The target is proteasome assembly chaperone 3 from Aphidomorpha, the aphids and their relatives. The site in question spans a β-strand, the helical surface beside it and a few loop residues, and the binder is a 115-residue nanobody.

Target sequence: MKFKTVAALLDGVHTDFVASVFEDTTFIAVTQNSKLGTLYLVKPESCTLEEQGYDIKVLFGREDDNQTSSIVSLMRALNVNSKTIISLMIENTNFRTLRAVQQVLSTLI

Starting nanobody: QLQLVESGGGLVQAGGSMRLSCAASRNTGIYLRGWHRQAPGKQRELVAKIGPSVTIYADSVKGRFTISRDNTKNTVYLQMNSLKVEDTAVYYCAADNSPLRITYWGQGTQVTVSS

This is the structural model for those sequences.
Amino acid sequence: MKFKTVAALLDGVHTDFVASVFEDTTFIAVTQNSKLGTLYLVKPESCTLEEQGYDIKVLFGREDDNQTSSIVSLMRALNVNSKTIISLMIENTNFRTLRAVQQVLSTLI
Amino acid sequence: QLQLVESGGGLVQAGGSMRLSCAASRNTGIYLRGWHRQAPGKQRELVAKIGPSVTIYADSVKGRFTISRDNTKNTVYLQMNSLKVEDTAVYYCAADNSPLRITYWGQGTQVTVSS
Repeated sequence: MKFKTVAALLDGVHTDFVASVFEDTTFIAVTQNSKLGTLYLVKPESCTLEEQGYDIKVLFGREDDNQTSSIVSLMRALNVNSKTIISLMIENTNFRTLRAVQQVLSTLI
Repeated sequence: QLQLVESGGGLVQAGGSMRLSCAASRNTGIYLRGWHRQAPGKQRELVAKIGPSVTIYADSVKGRFTISRDNTKNTVYLQMNSLKVEDTAVYYCAADNSPLRITYWGQGTQVTVSS
């Protein structure tokens, strides 16, 4: 098992990225204060008639509707079709920041 | 179709400065742009990357190198200060099309730092 890591400045804010791709599971963690946030399990829904949907469950921590919306947007932009364990701990989740997160994660996965 | 042209390499004394430039043949939009380097006998490593909202530096160059972007010229610059002999390498500029996961590379420019 091998994890890829990178540190970046997102609009001047230090952000750490960790990713690993296994056969059937992707792990992603993004953090701006060295704290692990809520862990979500994200599974693609099997639906051929609508745009890609996702089933999201909390594995550990407290659910936050803003976090889950950001995670769905990110998963669509990354086009990850496997089961994903993700923690997204960033202070400002506007569309520019999420685009930057997608760009960095695309270099890791 | 995308072509990247590096300029600015050469010979410099340790402690000196040098600026690399990388011009793109067309607008690269939101692509990540930057440099990697490869010293003899070593693997190619990331040096720095820049996008609209992201900046990345390798630990070995933080505080000494600065990456910047001029979108009107489709050009990215790497200002290298306080150069060390271990910075000697071929520097390759790069542009990342992240949706397609394609990296475009320049042909490389030699940077040699003498003691």

Every structure and binding outcome here is computed, not measured. Residues are numbered sequentially along each chain, not by an antibody scheme. Each variant is compared with the parent sequence, meaning the best design so far.

At the start, the nanobody's CDR2 lies along target residues Ala8 to Asp11 and also reaches Arg96. CDR1 rests on Arg99 and Gln103 of the target helix, while CDR3 reaches the target's Leu78.

Consider I56A. Relative to the parent sequence, predicted affinity falls sharply. Ile56 in CDR2 rests against Ala8 on the target strand, and with alanine the nanobody has no reliable docked position. A lone methyl group probably leaves too little hydrophobic surface against the strand.

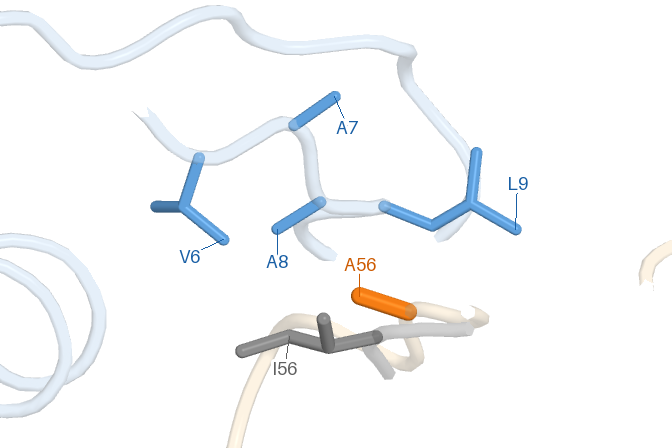
I56A overlaid on the parent's pose near target Val6, Ala7, Ala8 and Leu9, with the old side chain gray, the new one orange and target residues blue. In every panel, a dashed line is a polar contact in that particular model; the description keeps to bonds found in a majority of the models.

Here's my read on S98L: probably a large loss in affinity. Ser98 in CDR3 only grazes the target's Gln102, Gln103 and Ser106, yet the leucine variant cannot be placed with confidence. A larger, greasy side chain may suit this polar patch poorly.

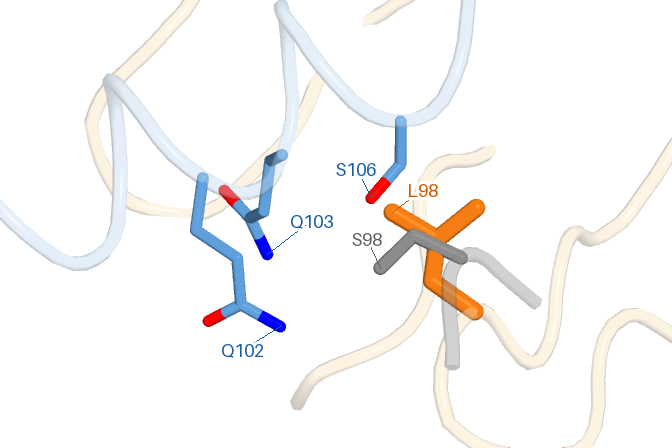
S98L beside target Gln102, Gln103 and Ser106.

I'd call R101S a heavy loser for predicted binding. Arg101 in CDR3 hydrogen-bonds to the backbone of target Leu78. Serine is presumably too short to span that gap, and no convincing complex emerges.

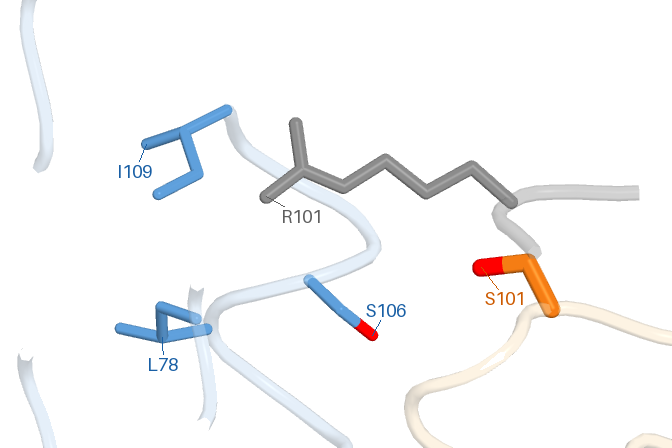
R101S beside target Leu78, Ser106 and Ile109.

If the binder takes on K49Q and S53F, its engagement with the target will likely be badly impaired. In CDR2, Lys49 brushes target Thr107, while Ser53 pairs backbones with target Asp11 and hydrogen-bonds to Arg96. The variant's placement is uncertain. Phenylalanine could crowd that polar junction, but the effects of the two substitutions cannot be separated.

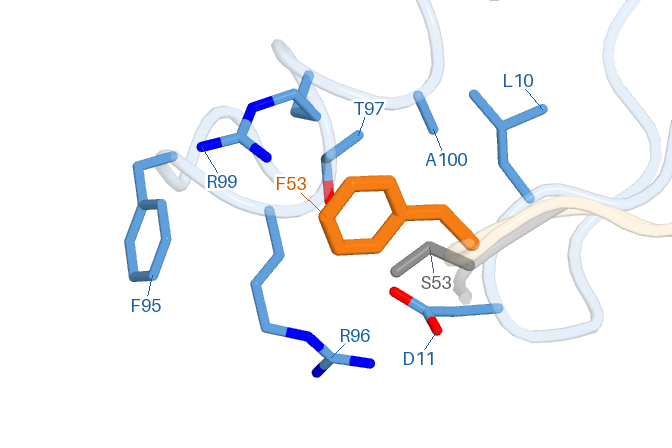
S53F overlaid on the parent's pose, with target residues including Leu10, Asp11, Arg96 and Arg99.

Consider V54W, which lowers predicted affinity. Val54 in CDR2 sits against target Leu10, and tryptophan leaves the binding mode unresolved. The indole is probably too big for the space between strand and helix.

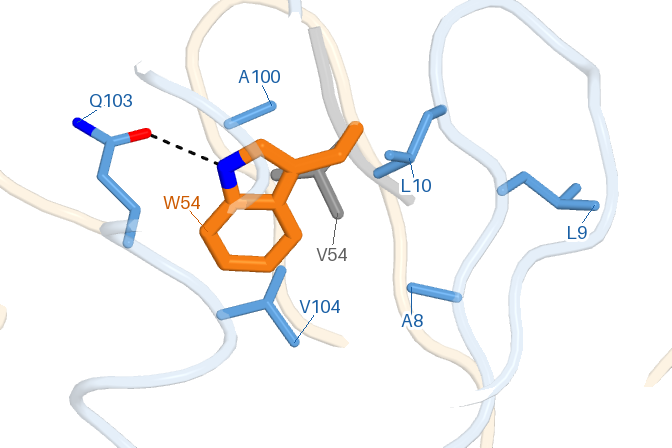
V54W among target Ala8, Leu9, Leu10, Ala100, Gln103 and Val104.

My read on D96E with S98N: probably a steep drop in affinity. In CDR3, Asp96 skims target Thr107 and Ser98 skims the neighboring helix surface. Both replacements stay polar but grow, and the model no longer settles on a complex. Space may be tight at either position.

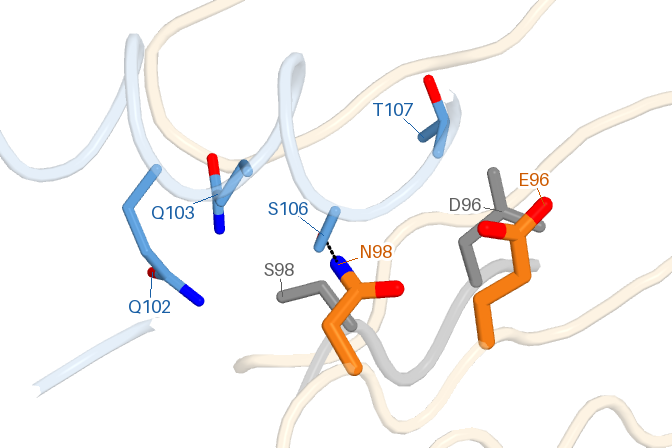
D96E and S98N beside target Gln102, Gln103, Ser106 and Thr107.

I'd call P52D a winner for predicted binding. Pro52 in CDR2 makes only glancing contact with target Arg96 and Gln103. Aspartate forms a salt bridge with target Arg99 and a backbone hydrogen bond to Arg96, so a negative charge seems to suit this basic end of the helix. P52D joins the parent sequence.

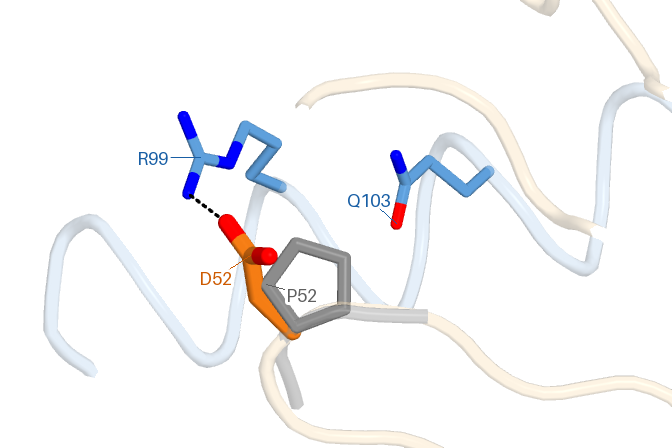
P52D beside target Arg99 and Gln103.

With Y31N and R101F, engagement will likely be much weaker. Tyr31 in CDR1 hardly meets target Gln103, whereas the binder's Arg101 bonds to the Leu78 backbone and now also leans on target Ile109. The variant has no dependable pose. Phenylalanine's side chain cannot make that hydrogen bond, which fits the R101S result, though Y31N may contribute.

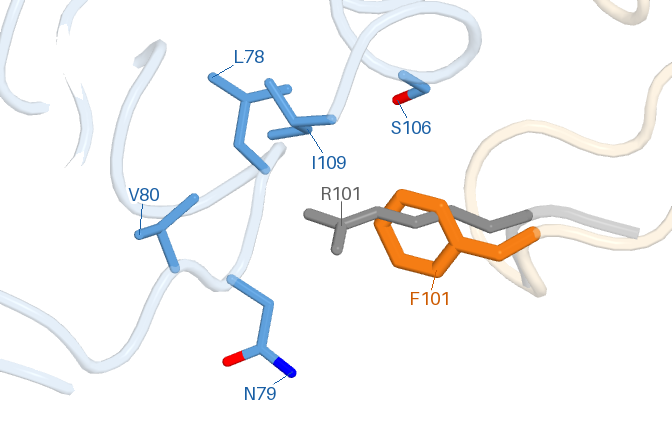
R101F overlaid on the parent's pose near target Leu78, Asn79, Val80, Ser106 and Ile109.

Consider I56Y. Modelled affinity ends up far below the parent's. The binder's Ile56 covers target Val6 and Ala8 in this parent, and tyrosine gives no trustworthy docking. Since alanine also fares badly, the strand appears to favor a medium-sized aliphatic partner.

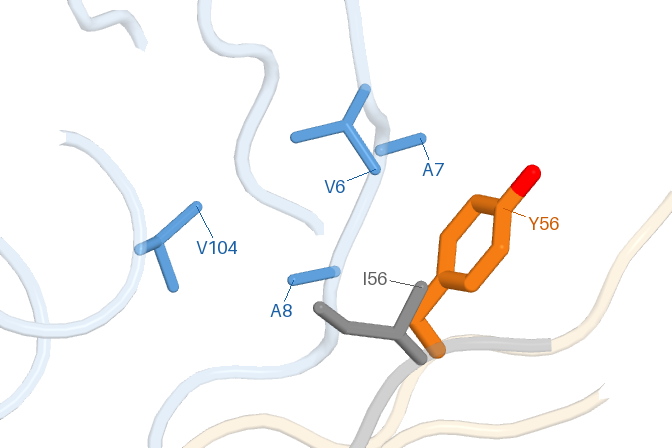
I56Y overlaid on the parent's pose near target Val6, Ala7, Ala8 and Val104.

Here's my read on S98Y: probably a loss in affinity. The binder's Ser98 now lies against target Gln103 and makes a backbone hydrogen bond to Ser106. Tyrosine touches both Gln102 and Gln103 but gives up that bond, and the binder's Ile30 loses its backbone hydrogen bond to Gln103. The ring may be nudging both loops out of position.

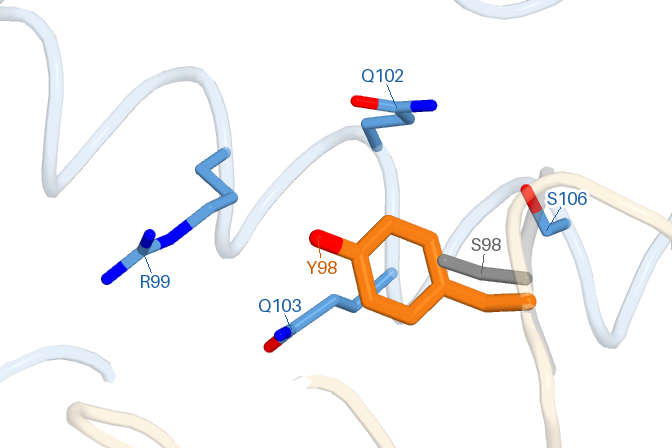
S98Y beside target Arg99, Gln102, Gln103 and Ser106.

I'd call T28V with I30H a predicted win for binding. In CDR1, position 28 has no lasting target contact before or after, and His30 keeps the backbone hydrogen bond that Ile30 makes to target Gln103. The contacts don't explain the gain, and neither substitution can take sole credit. Both enter the parent sequence alongside P52D.

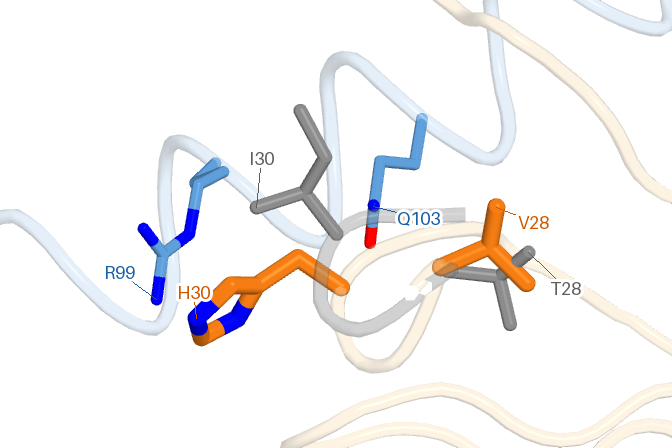
T28V and I30H with target Arg99 and Gln103.

If this updated parent takes on I56Y, its engagement will likely be severely impaired. Isoleucine's fit against target Val6 and Ala8 again gives way to an uncertain pose, so the CDR1 changes apparently do nothing to accommodate the ring.

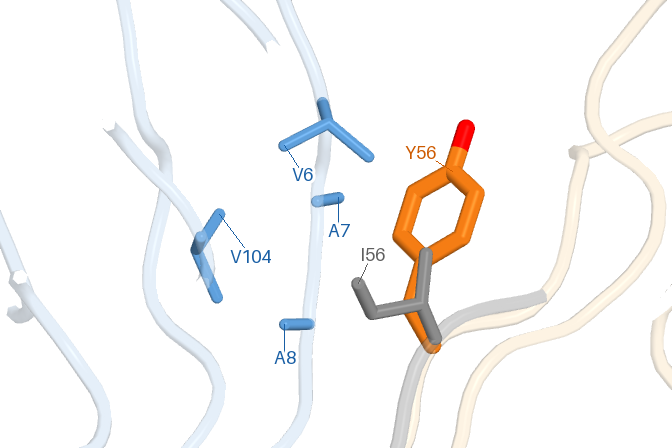
I56Y overlaid on the updated parent's pose near target Val6, Ala7, Ala8 and Val104.

Consider S98Y on the same parent. Predicted affinity is greatly reduced. Serine contacts target Gln103, and tyrosine again extends that contact to Gln102. This doesn't explain why the penalty is larger here, but it shows that touching more of the target need not help.

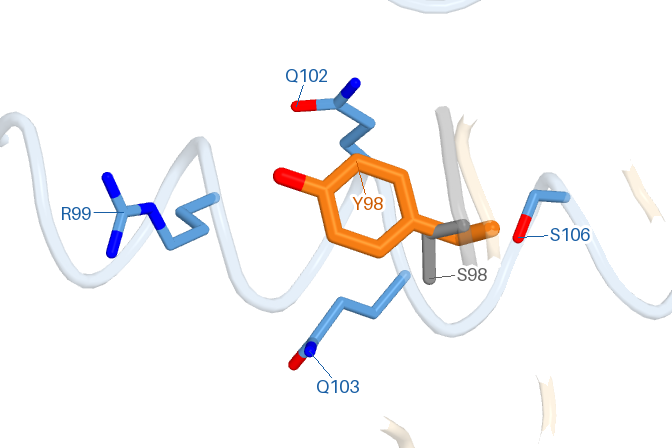
S98Y in the updated parent, beside target Arg99, Gln102, Gln103 and Ser106.

My read on D96E alone: probably a major loss in affinity. Aspartate and glutamate both just brush target Thr107, and the binder's Ser98 even gains a hydrogen bond to target Gln102. The contacts offer no explanation, although the extra methylene might disturb the shape of CDR3.

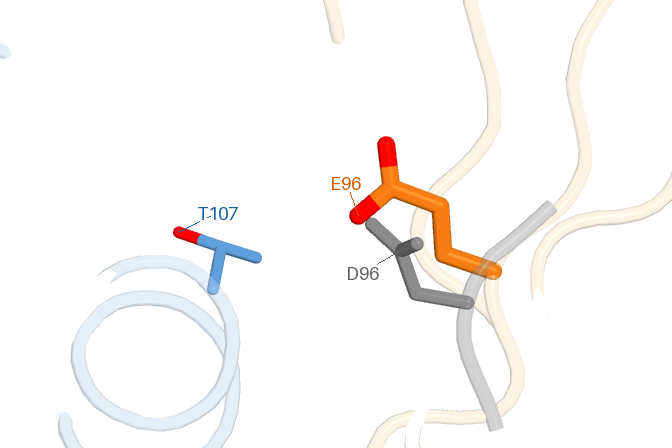
D96E beside target Thr107.

I'd call V54F a big loser for modelled binding. The binder's Val54 now nestles against Ala100 on the target helix, and phenylalanine leaves no well-defined complex. As with tryptophan, an aromatic ring seems more than this space can hold.

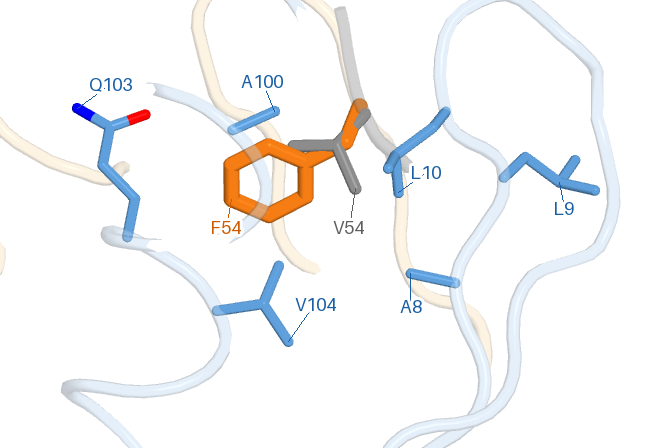
V54F among target Ala8, Leu9, Leu10, Ala100, Gln103 and Val104.

If the current parent takes on S98L, engagement will likely suffer greatly. Serine sits against target Gln103, while the leucine variant once more lacks a credible pose. Every replacement tried here is larger than serine, which suggests a size limit.

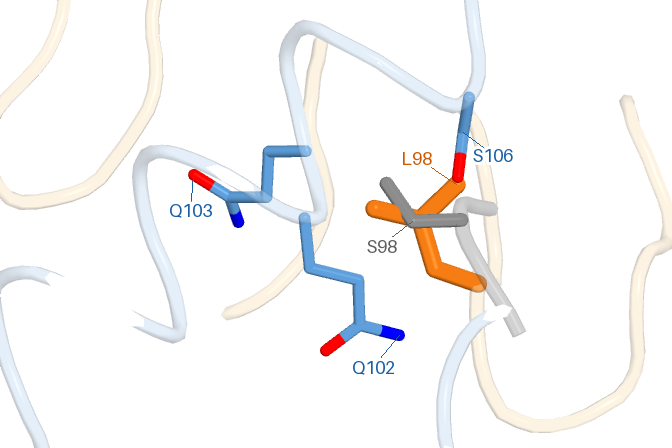
S98L in the current parent, beside target Gln102, Gln103 and Ser106.

Consider T55L. Relative to the parent sequence, predicted affinity is raised. Thr55 in CDR2 pairs its backbone with that of target Leu9. Leucine keeps this hydrogen bond and also packs against Leu9, plausibly reinforcing the pairing with hydrophobic contact. Elsewhere, the binder's Val54 gains contact with target Val104, Asp96 settles against target Thr107, and Asp52 recovers a backbone hydrogen bond to target Arg96 that the parent lacks. T55L is kept.

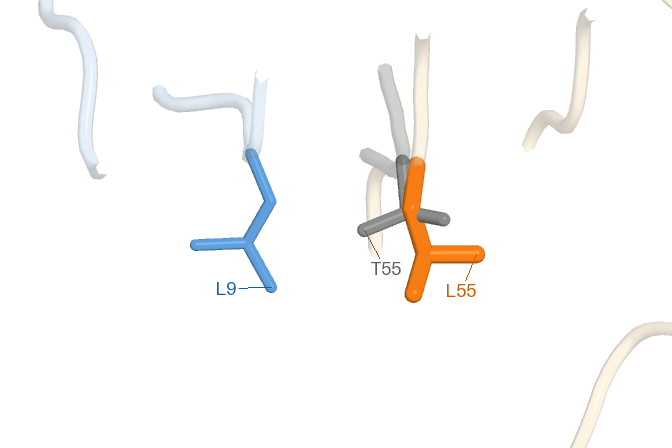
T55L beside target Leu9.

The best design overall carries T28V, I30H, P52D and T55L. It is predicted to bind far better than the starting nanobody, with a confidently modelled interface.

Final sequence: QLQLVESGGGLVQAGGSMRLSCAASRNVGHYLRGWHRQAPGKQRELVAKIGDSVLIYADSVKGRFTISRDNTKNTVYLQMNSLKVEDTAVYYCAADNSPLRITYWGQGTQVTVSS

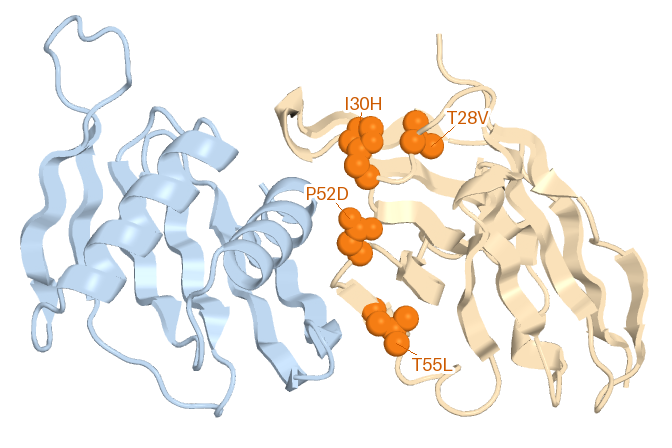
The final complex, with the target pale blue, the binder pale orange and the side chains changed by T28V, I30H, P52D and T55L as orange spheres.

Along the target strand, the predictions favor a CDR2 that combines backbone pairing with well-sized aliphatic side chains. The binder's Ser53 and Leu55 pair with target Asp11 and Leu9, with Leu55 adding hydrophobic contact. Val54 fits against target Ala100 and Val104, and Ile56 covers target Val6 and Ala8.

On the helical side, they favor mostly polar residues: aspartate at binder position 52 near the target's arginines, a small serine at 98 bonding to target Ser106, and a short aspartate at 96 against target Thr107. Asp52 bonds to target Arg96 in the final model, although its earlier salt bridge is not seen there. The long Arg101 reaches the backbone of target Leu78 and Asn79, while CDR1 holds target Gln103 through the His30 backbone and Leu32.

The changes to avoid, according to these predictions, are aromatic rings at binder positions 54 and 56, cutting back Ile56 or Arg101, lengthening Asp96 and adding bulk at Ser98.